# Fitting a nanobody to an Endozoicomonas regulatory protein

How does a binder grip a helical surface where small nonpolar side chains lie among charged and polar ones? This site on a regulatory protein from Endozoicomonas montiporae offers valine and alanine to cover, but also lysines, whose greasy stems end in charges that need water or a partner.

Target sequence: MKNNRITEAIEMLGLQKLATVCGVTYQAVKKWEKRGRLPRTEWTGETSYATQIEKATDGRISRKQLISTPSAE

Starting nanobody: QVQLQESGGGLVQAGDSLRLSCTTSGSISSFKSMGWFRQAPGEEREFGASIIIDDVTFYADSVKGRFTISRDNAKNTVYLQMNSLKAEDTAVYYCAAASELAFFRRSGYDYWGQGTQVTVSS

Folding the sequences together gives this model.
């Protein structure tokens, strides 16, 4: 599959639910999916989107998977 | 300071429905998450359902399709509608609340009620 982990999270939770979990707009989530990655603030520690996604999927998509997802794969 | 009080438990037959209520002493809208957990004899307290901001809900696989969590902010109450009850649903049911988003794990919840017994006979 060429889908990234953001696409997988959207498939599991739904676009609106994922946006709510992360406290962002659905447009922000679609931007993440298009880029194939979370914002750089995840790596600087300013945001914890990956942690919230892991919790909301009950660990089925891990934080490590989300922050190591290749942007163009 | 924050107090959660469950009610609505009892003894019912398999296939019956039952609605649990949990009333908070403060405004329920100050919590980002409310949930229901349950504990069967000899088991760990396990997740049942949660409701977070914007009424987004999460359910354990074992209750999905049979249980519905909801809330009424005006009454400071969260509900658990339990349909098609089974013997394995027998447990003490605990209401939980958190000031932050919380989901499946007990450690995410800050406040707990004392529990209400639900017994389902076959």
């Amino acid at each position: 599959m060429k889908n990234n982990r953001i696409t997988e999270a959207i498939e599991m939770l739904g676009l609106q639910k994922l946006a709510t979990v992360c406290g962002v707009t659905y447009q922000a989530v679609k931007k993440w999916e298009k880029r194939g990655r979370l914002p750089r603030t995840e790596w600087t520690g300013e945001t914890s989107y990956a942690t919230q996604i892991e919790k909301a999927t009950d660990g089925r998509i891990s934080r490590k998977q989300l922050i190591s997802t290749p942007s163009a794969e | 300071q924050v107090q959660l009080q469950e009610s609505g438990g009892g003894l019912v037959q398999a296939g019956d429905s039952l609605r649990l209520s949990c009333t908070t002493s403060g405004s329920i809208s100050s919590f980002k998450s409310m949930g229901w957990f349950r504990q069967a004899p000899g088991e760990e307290r396990e997740f049942g359902a949660s409701i977070i901001i914007d009424d987004v809900t999460f359910y354990a696989d074992s209750v999905k399709g049979r249980f519905t969590i909801s809330r009424d902010n005006a009454k400071n109450t969260v509900y658990l509608q339990m349909n098609s009850l089974k013997a394995e649903d027998t447990a003490v049911y605990y209401c939980a609340a958190a000031s932050e988003l919380a989901f499946f794990r007990r450690s995410g919840y800050d406040y707990w009620g004392q529990g209400t017994q639900v017994t389902v006979s076959s």

All structures and outcomes here are computed from modeled complexes, not measured. Numbering runs sequentially along each chain and follows no antibody scheme.

At the start, the binder's CDR2 loop meets target Lys17 and Thr20, its CDR3 loop meets Val21, Lys55, Ala56 and Asp58, and its framework Asp61 forms a salt bridge with target Arg60. Each mutant changes the binder and is compared with the incumbent, the best design so far.

## The CDR2 and CDR3 side chains

What do D54G and F58W do in CDR2?

Prediction: The mutant ranks lower. Binder Asp54 only grazes target Thr20, while binder Phe58 rests on Lys17. The mutant has no reliable placement, so its contacts are unknown; glycine may loosen the loop, or the larger ring may fit poorly here.

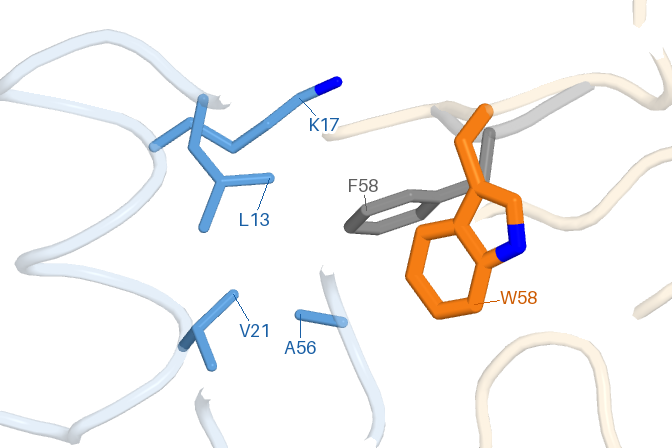
F58W overlaid on the incumbent's pose near Leu13, Lys17, Val21 and Ala56, with the old side chain gray, the new orange and target residues blue. In every panel, a dashed line is a polar contact in that particular model; the discussion ignores those that don't recur across predictions.

How does F58D fare with F104K in CDR3?

Prediction: It ranks far worse, with no dependable pose. These phenylalanines lie against target Lys17 and Asp58, respectively. Opposite charges look like natural partners for those residues, but probably cannot repay the lost ring packing.

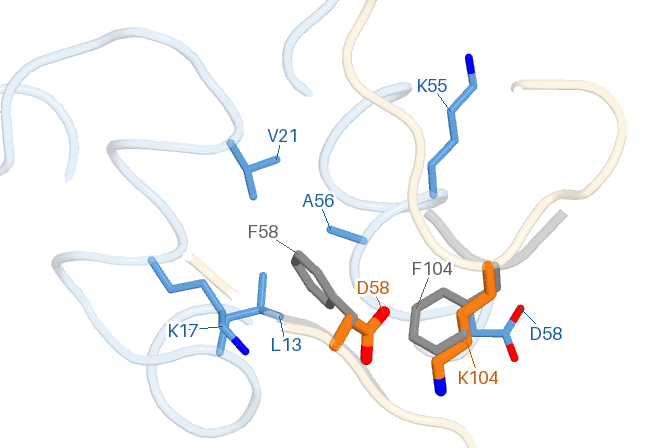
F58D and F104K overlaid near target Lys17 and Asp58.

What about I53N and T57Y, both in CDR2?

Prediction: The pair ranks much lower, and its position is uncertain. Binder Ile53 touches target Thr20, and binder Thr57 makes a backbone hydrogen bond to Lys17. Asparagine gives up nonpolar surface, while tyrosine might disturb that backbone.

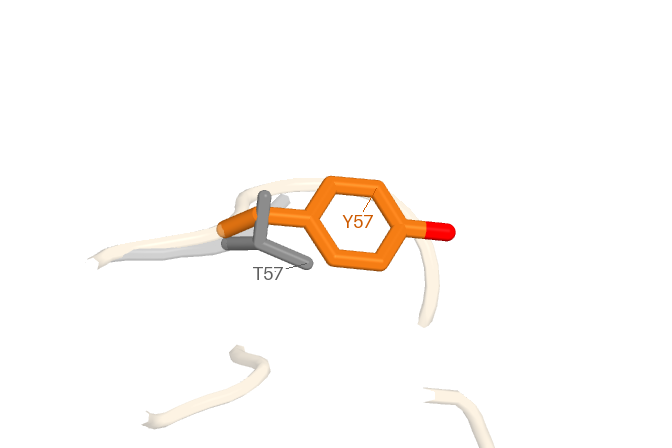
T57Y overlaid, with no target residue close enough to draw.

What follows from F103E and F104H in CDR3?

Prediction: Binding is predicted to be far worse, with no clear arrangement. Binder Phe103 covers target Val21, Lys55 and Ala56, and Phe104 adjoins Asp58. Glutamate would put a charge on a largely nonpolar patch, a plausible cost alongside the more polar histidine.

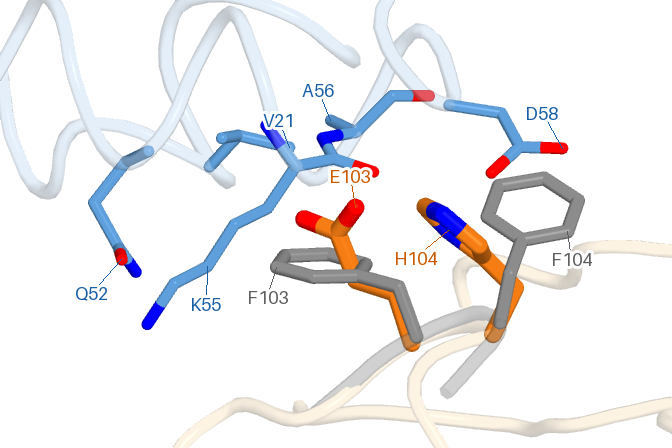
F103E and F104H overlaid near target Val21, Lys55, Ala56 and Asp58.

How do F58Y and F104Y compare?

Prediction: They rank far lower. The rings that meet target Lys17 and Asp58 each gain only a hydroxyl, yet no trustworthy pose emerges. The contacts do not explain so large a drop.

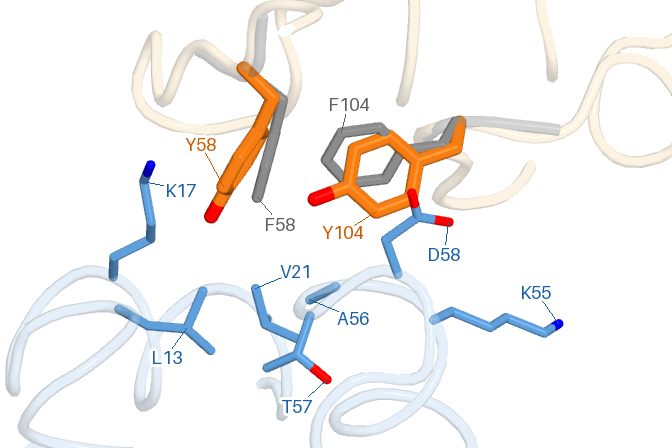
F58Y and F104Y overlaid near target Lys17 and Asp58.

## Around target Lys17 and Lys55

What happens with D54G, V56W and F58W?

Prediction: This mutant ranks much worse and cannot be placed reliably. Binder Val56 sits on target Lys17 and Thr20, near Phe58 on the same lysine. As in the first mutant, added bulk arrives with Gly54, so their effects cannot be separated.

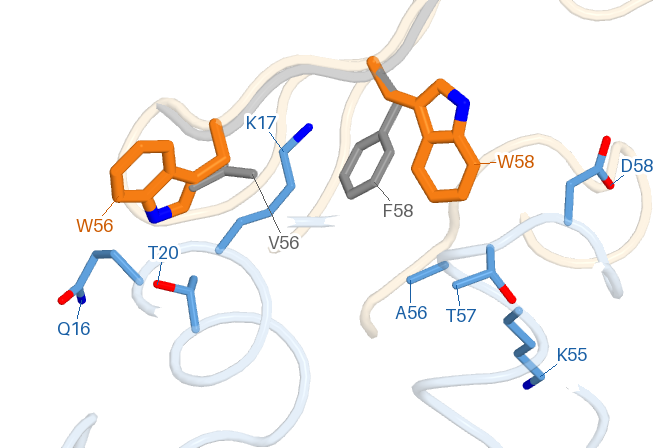
V56W and F58W overlaid near target Gln16, Lys17, Thr20 and Ala56.

And F58W with R106A and G108E in CDR3?

Prediction: The mutant ranks higher and becomes the incumbent, carrying all three changes forward. Where binder Phe58 meets only target Lys17, Trp58 also reaches Val21 and Ala56 and hydrogen-bonds to the Ala56 backbone. Tryptophan's broader ring and NH donor plausibly suit this spot.

Binder Glu108 leans on target Lys55, where glycine has no steady contact, and binder Leu101 gains a backbone hydrogen bond to that lysine. Neither Arg106 nor Ala106 consistently touches the target. No single change can claim the gain.

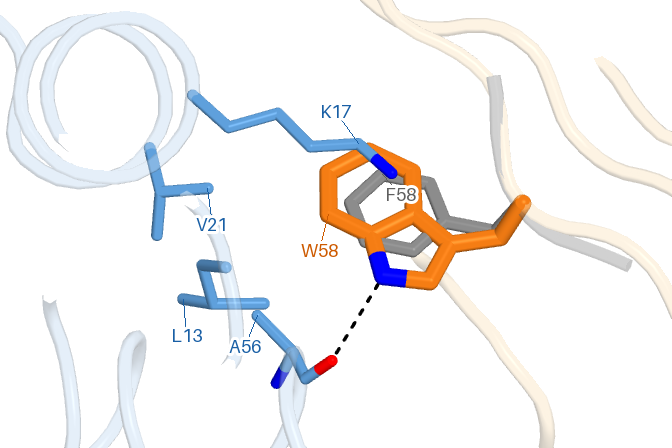
F58W beside target Leu13, Lys17, Val21 and Ala56.

Where do I52N and D54E in CDR2 lead, together with E108W?

Prediction: They rank far lower, leaving the pose unresolved. Binder Ile52 brushes target Thr20 and Val21, Asp54 brushes Thr20, and Glu108 meets Lys55. Ile52 may support the loop's shape, or tryptophan may crowd the lysine.

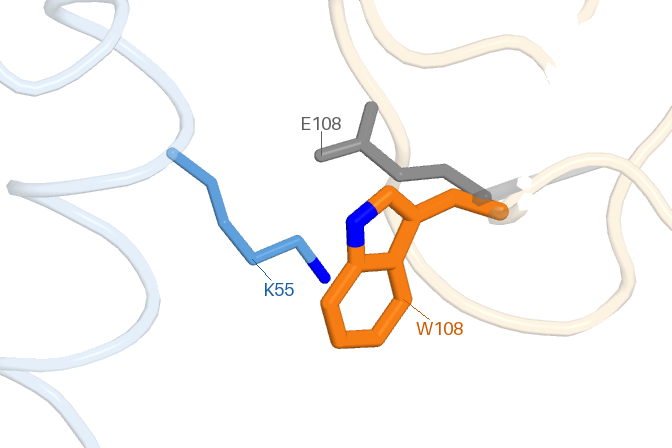
E108W overlaid near target Lys55.

What is the effect of W58F plus F104R?

Prediction: The ranking is far worse, with no secure placement. Phenylalanine cannot donate binder Trp58's hydrogen bond to target Ala56. Arginine could in principle pair with target Asp58, but it replaces a ring already resting there.

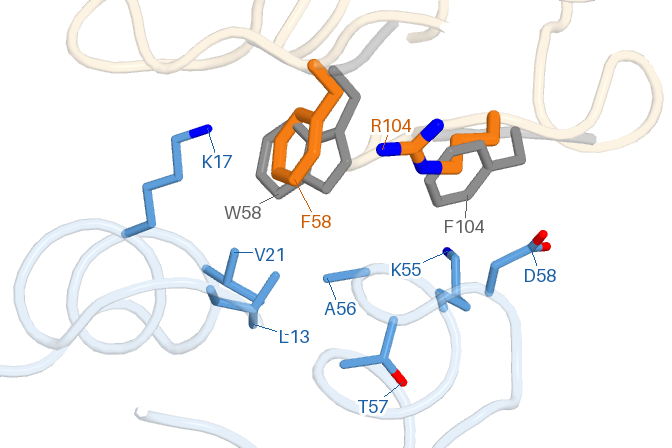
W58F and F104R beside target Lys17, Ala56 and Asp58.

## CDR2 along target Gln16 to Thr20

What do D54L and V56W bring?

Prediction: This mutant is predicted to bind far better, and both changes enter the new incumbent. Binder Trp56 keeps valine's contacts with target Lys17 and Thr20, extends to Gln16 and hydrogen-bonds to Thr20. Leu54, like aspartate, only skims Thr20. Meanwhile, binder Leu101 loses its hydrogen bond to target Lys55, and Glu108 its packing there.

The broader coverage suggests that Trp56 helps, though it is not isolated. Both tryptophans also appear in an earlier, much lower-ranked mutant, so context evidently matters: perhaps Gly54, perhaps the CDR3 differences.

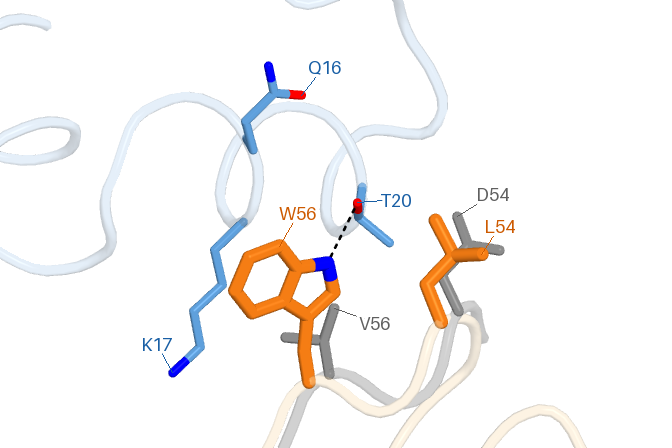
V56W and D54L beside target Gln16, Lys17 and Thr20.

How does the loop respond to W56D and T57Q?

Prediction: It ranks much lower. Binder Asp56 forms a salt bridge with target Lys17 and still touches Thr20, but lacks tryptophan's Gln16 contact and hydrogen bond to Thr20. Gln57 preserves the backbone bond to Lys17.

Elsewhere, binder Arg105 gains a salt bridge and hydrogen bond with target Asp58, and Leu101 regains its bond to Lys55. However, binder Ile53 leaves Thr20 and Trp58 loses its bond to target Ala56. The new charge pairs apparently cannot replace the close CDR2 fit.

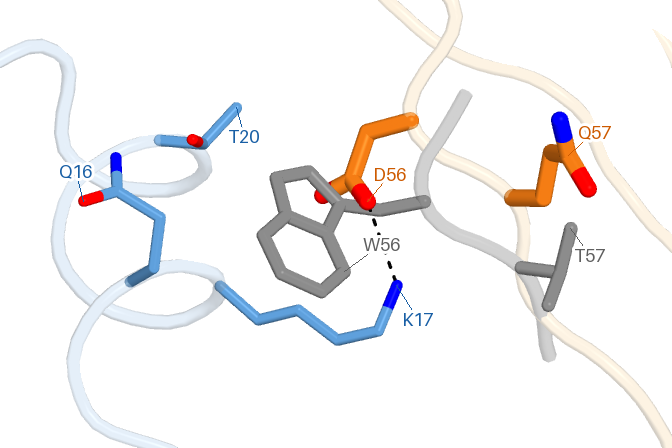
W56D and T57Q beside target Gln16, Lys17 and Thr20.

## Across both loops, from target Leu13 to Asp58

What comes of T57D with F104V?

Prediction: The mutant ranks far worse and has no settled pose. Aspartate could retain binder Thr57's backbone bond to target Lys17, but may favor another loop shape. Valine offers target Asp58 less surface than phenylalanine does.

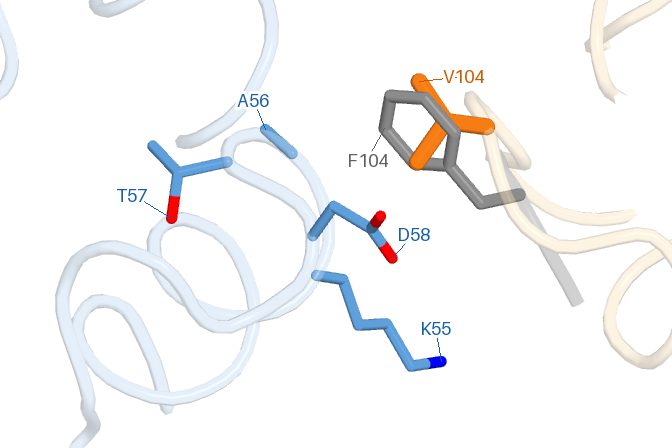
F104V beside target Lys55, Ala56, Thr57 and Asp58.

How do W58F and F104R fare now that binder Trp56 is present?

Prediction: Again they rank far lower, without a reliable pose. Binder Trp58 now touches target Leu13 as well as Lys17, Val21 and Ala56. Trp56 evidently cannot offset shrinking that ring while also removing Phe104 from target Asp58.

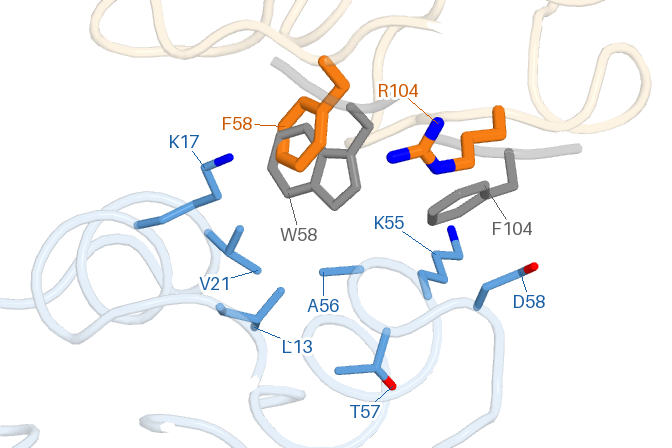
W58F and F104R beside target Leu13, Lys17, Ala56 and Asp58.

What about W56Y, F103L and E108T?

Prediction: Binding is predicted to be much worse, and the placement is unclear. Binder Glu108 hardly reaches target Lys55 now, so suspicion falls on the smaller replacements for Trp56, over Gln16, Lys17 and Thr20, and Phe103, over Val21, Lys55 and Ala56.

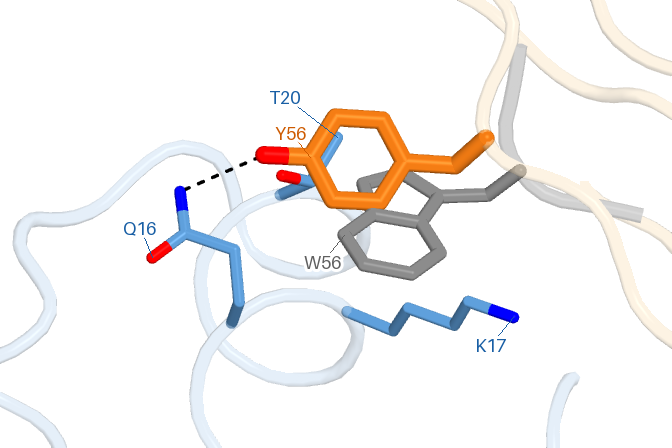
W56Y beside target Gln16, Lys17 and Thr20.

How does CDR2 take I53Y, L54K and T57S?

Prediction: This mutant ranks far lower, with its orientation in doubt. Bulk and charge arrive where binder Ile53 meets target Thr20 and Leu54 grazes it. Serine drops threonine's methyl group, possibly loosening the backbone that bonds to target Lys17.

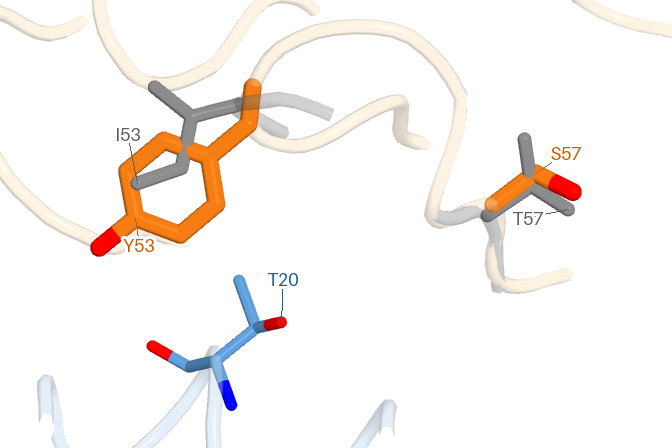
I53Y and T57S overlaid near target Thr20.

What results from I53N, L101I and F103Y?

Prediction: The ranking is much worse, and no convincing pose appears. Binder Ile53 rests on target Thr20, while Leu101 and Phe103 share Val21. Added polarity or altered branching may spoil this nonpolar fit.

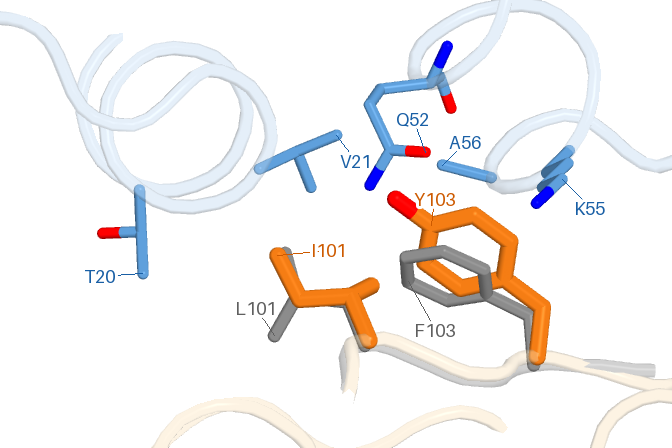
F103Y and L101I overlaid near target Thr20, Val21, Lys55 and Ala56.

What if W56L accompanies F103L?

Prediction: The pair ranks far lower, with no firm placement. Leucine stays hydrophobic, but lacks the rings' breadth over target Lys17 and Val21 and cannot reproduce binder Trp56's hydrogen bond to Thr20. Greasiness alone seems insufficient.

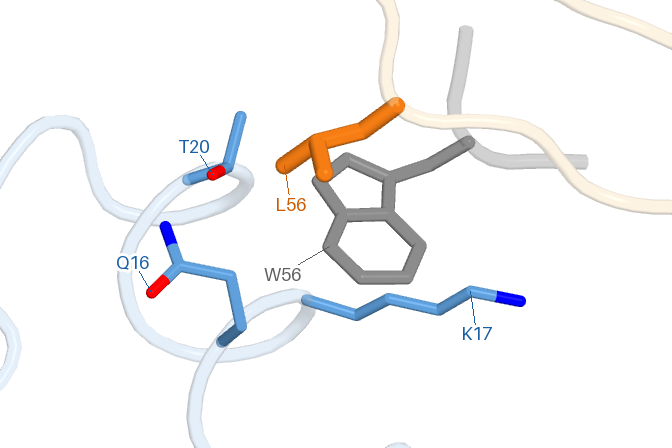
W56L beside target Gln16, Lys17 and Thr20.

How do W56Q, W58E and F104N perform?

Prediction: They are predicted to bind far worse, in no well-defined pose. Flexible or small polar groups replace the rings on target Thr20, Lys17 and Asp58, probably sacrificing too much buried surface.

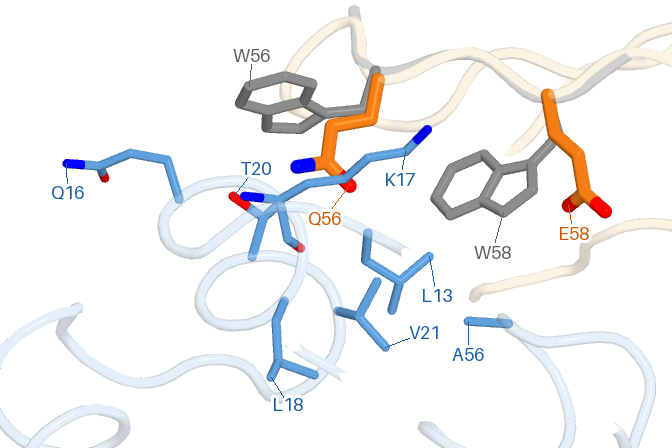
W56Q and W58E overlaid near target Lys17, Thr20, Val21 and Ala56.

What do L54R, W58R and F104P do?

Prediction: The mutant ranks much lower and cannot be positioned confidently. Binder Arg54 replaces a marginal contact with target Thr20, and Arg58 may be repelled by Lys17, where tryptophan packs. Proline removes the ring on target Asp58 and constrains CDR3.

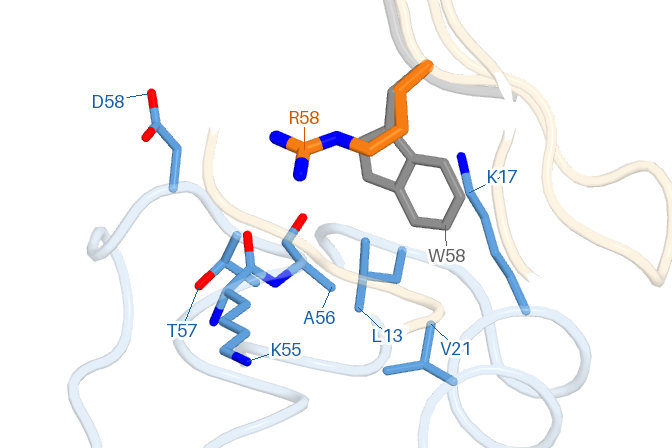
W58R overlaid near target Leu13, Lys17, Val21 and Ala56.

## The whole interface

The best design carries D54L, V56W, F58W, R106A and G108E. It ranks far higher than the start, with a moderately confident predicted interface.

Final sequence: QVQLQESGGGLVQAGDSLRLSCTTSGSISSFKSMGWFRQAPGEEREFGASIIILDWTWYADSVKGRFTISRDNAKNTVYLQMNSLKAEDTAVYYCAAASELAFFRASEYDYWGQGTQVTVSS

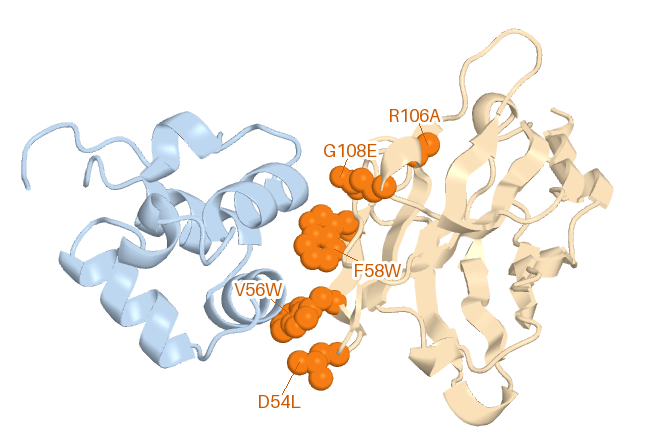
The final complex, with the target pale blue, the binder pale orange and side chains differing from the start as orange spheres.

The predictions favor broad aromatic side chains that also hydrogen-bond. Binder Trp56 covers target Gln16, Lys17 and Thr20, bonding to Thr20. Binder Trp58 covers target Leu13, Lys17, Val21 and Ala56, bonding to the Ala56 backbone. Between them, binder Thr57 holds Lys17 through a backbone hydrogen bond.

They also favor keeping nonpolar binder residues around this core: Ile53 on target Thr20, Leu101 on Val21, Phe103 across Val21, Lys55 and Ala56, and Phe104 on Asp58. Binder Leu54, Ala106 and Glu108 have no clear role in the final contacts.

Every mutant combines changes, so individual preferences remain inferences. The pattern argues against glycine at binder position 54, against shrinking the rings or adding hydroxyls to them, and especially against trading a ring for a charge merely because an opposite charge lies nearby.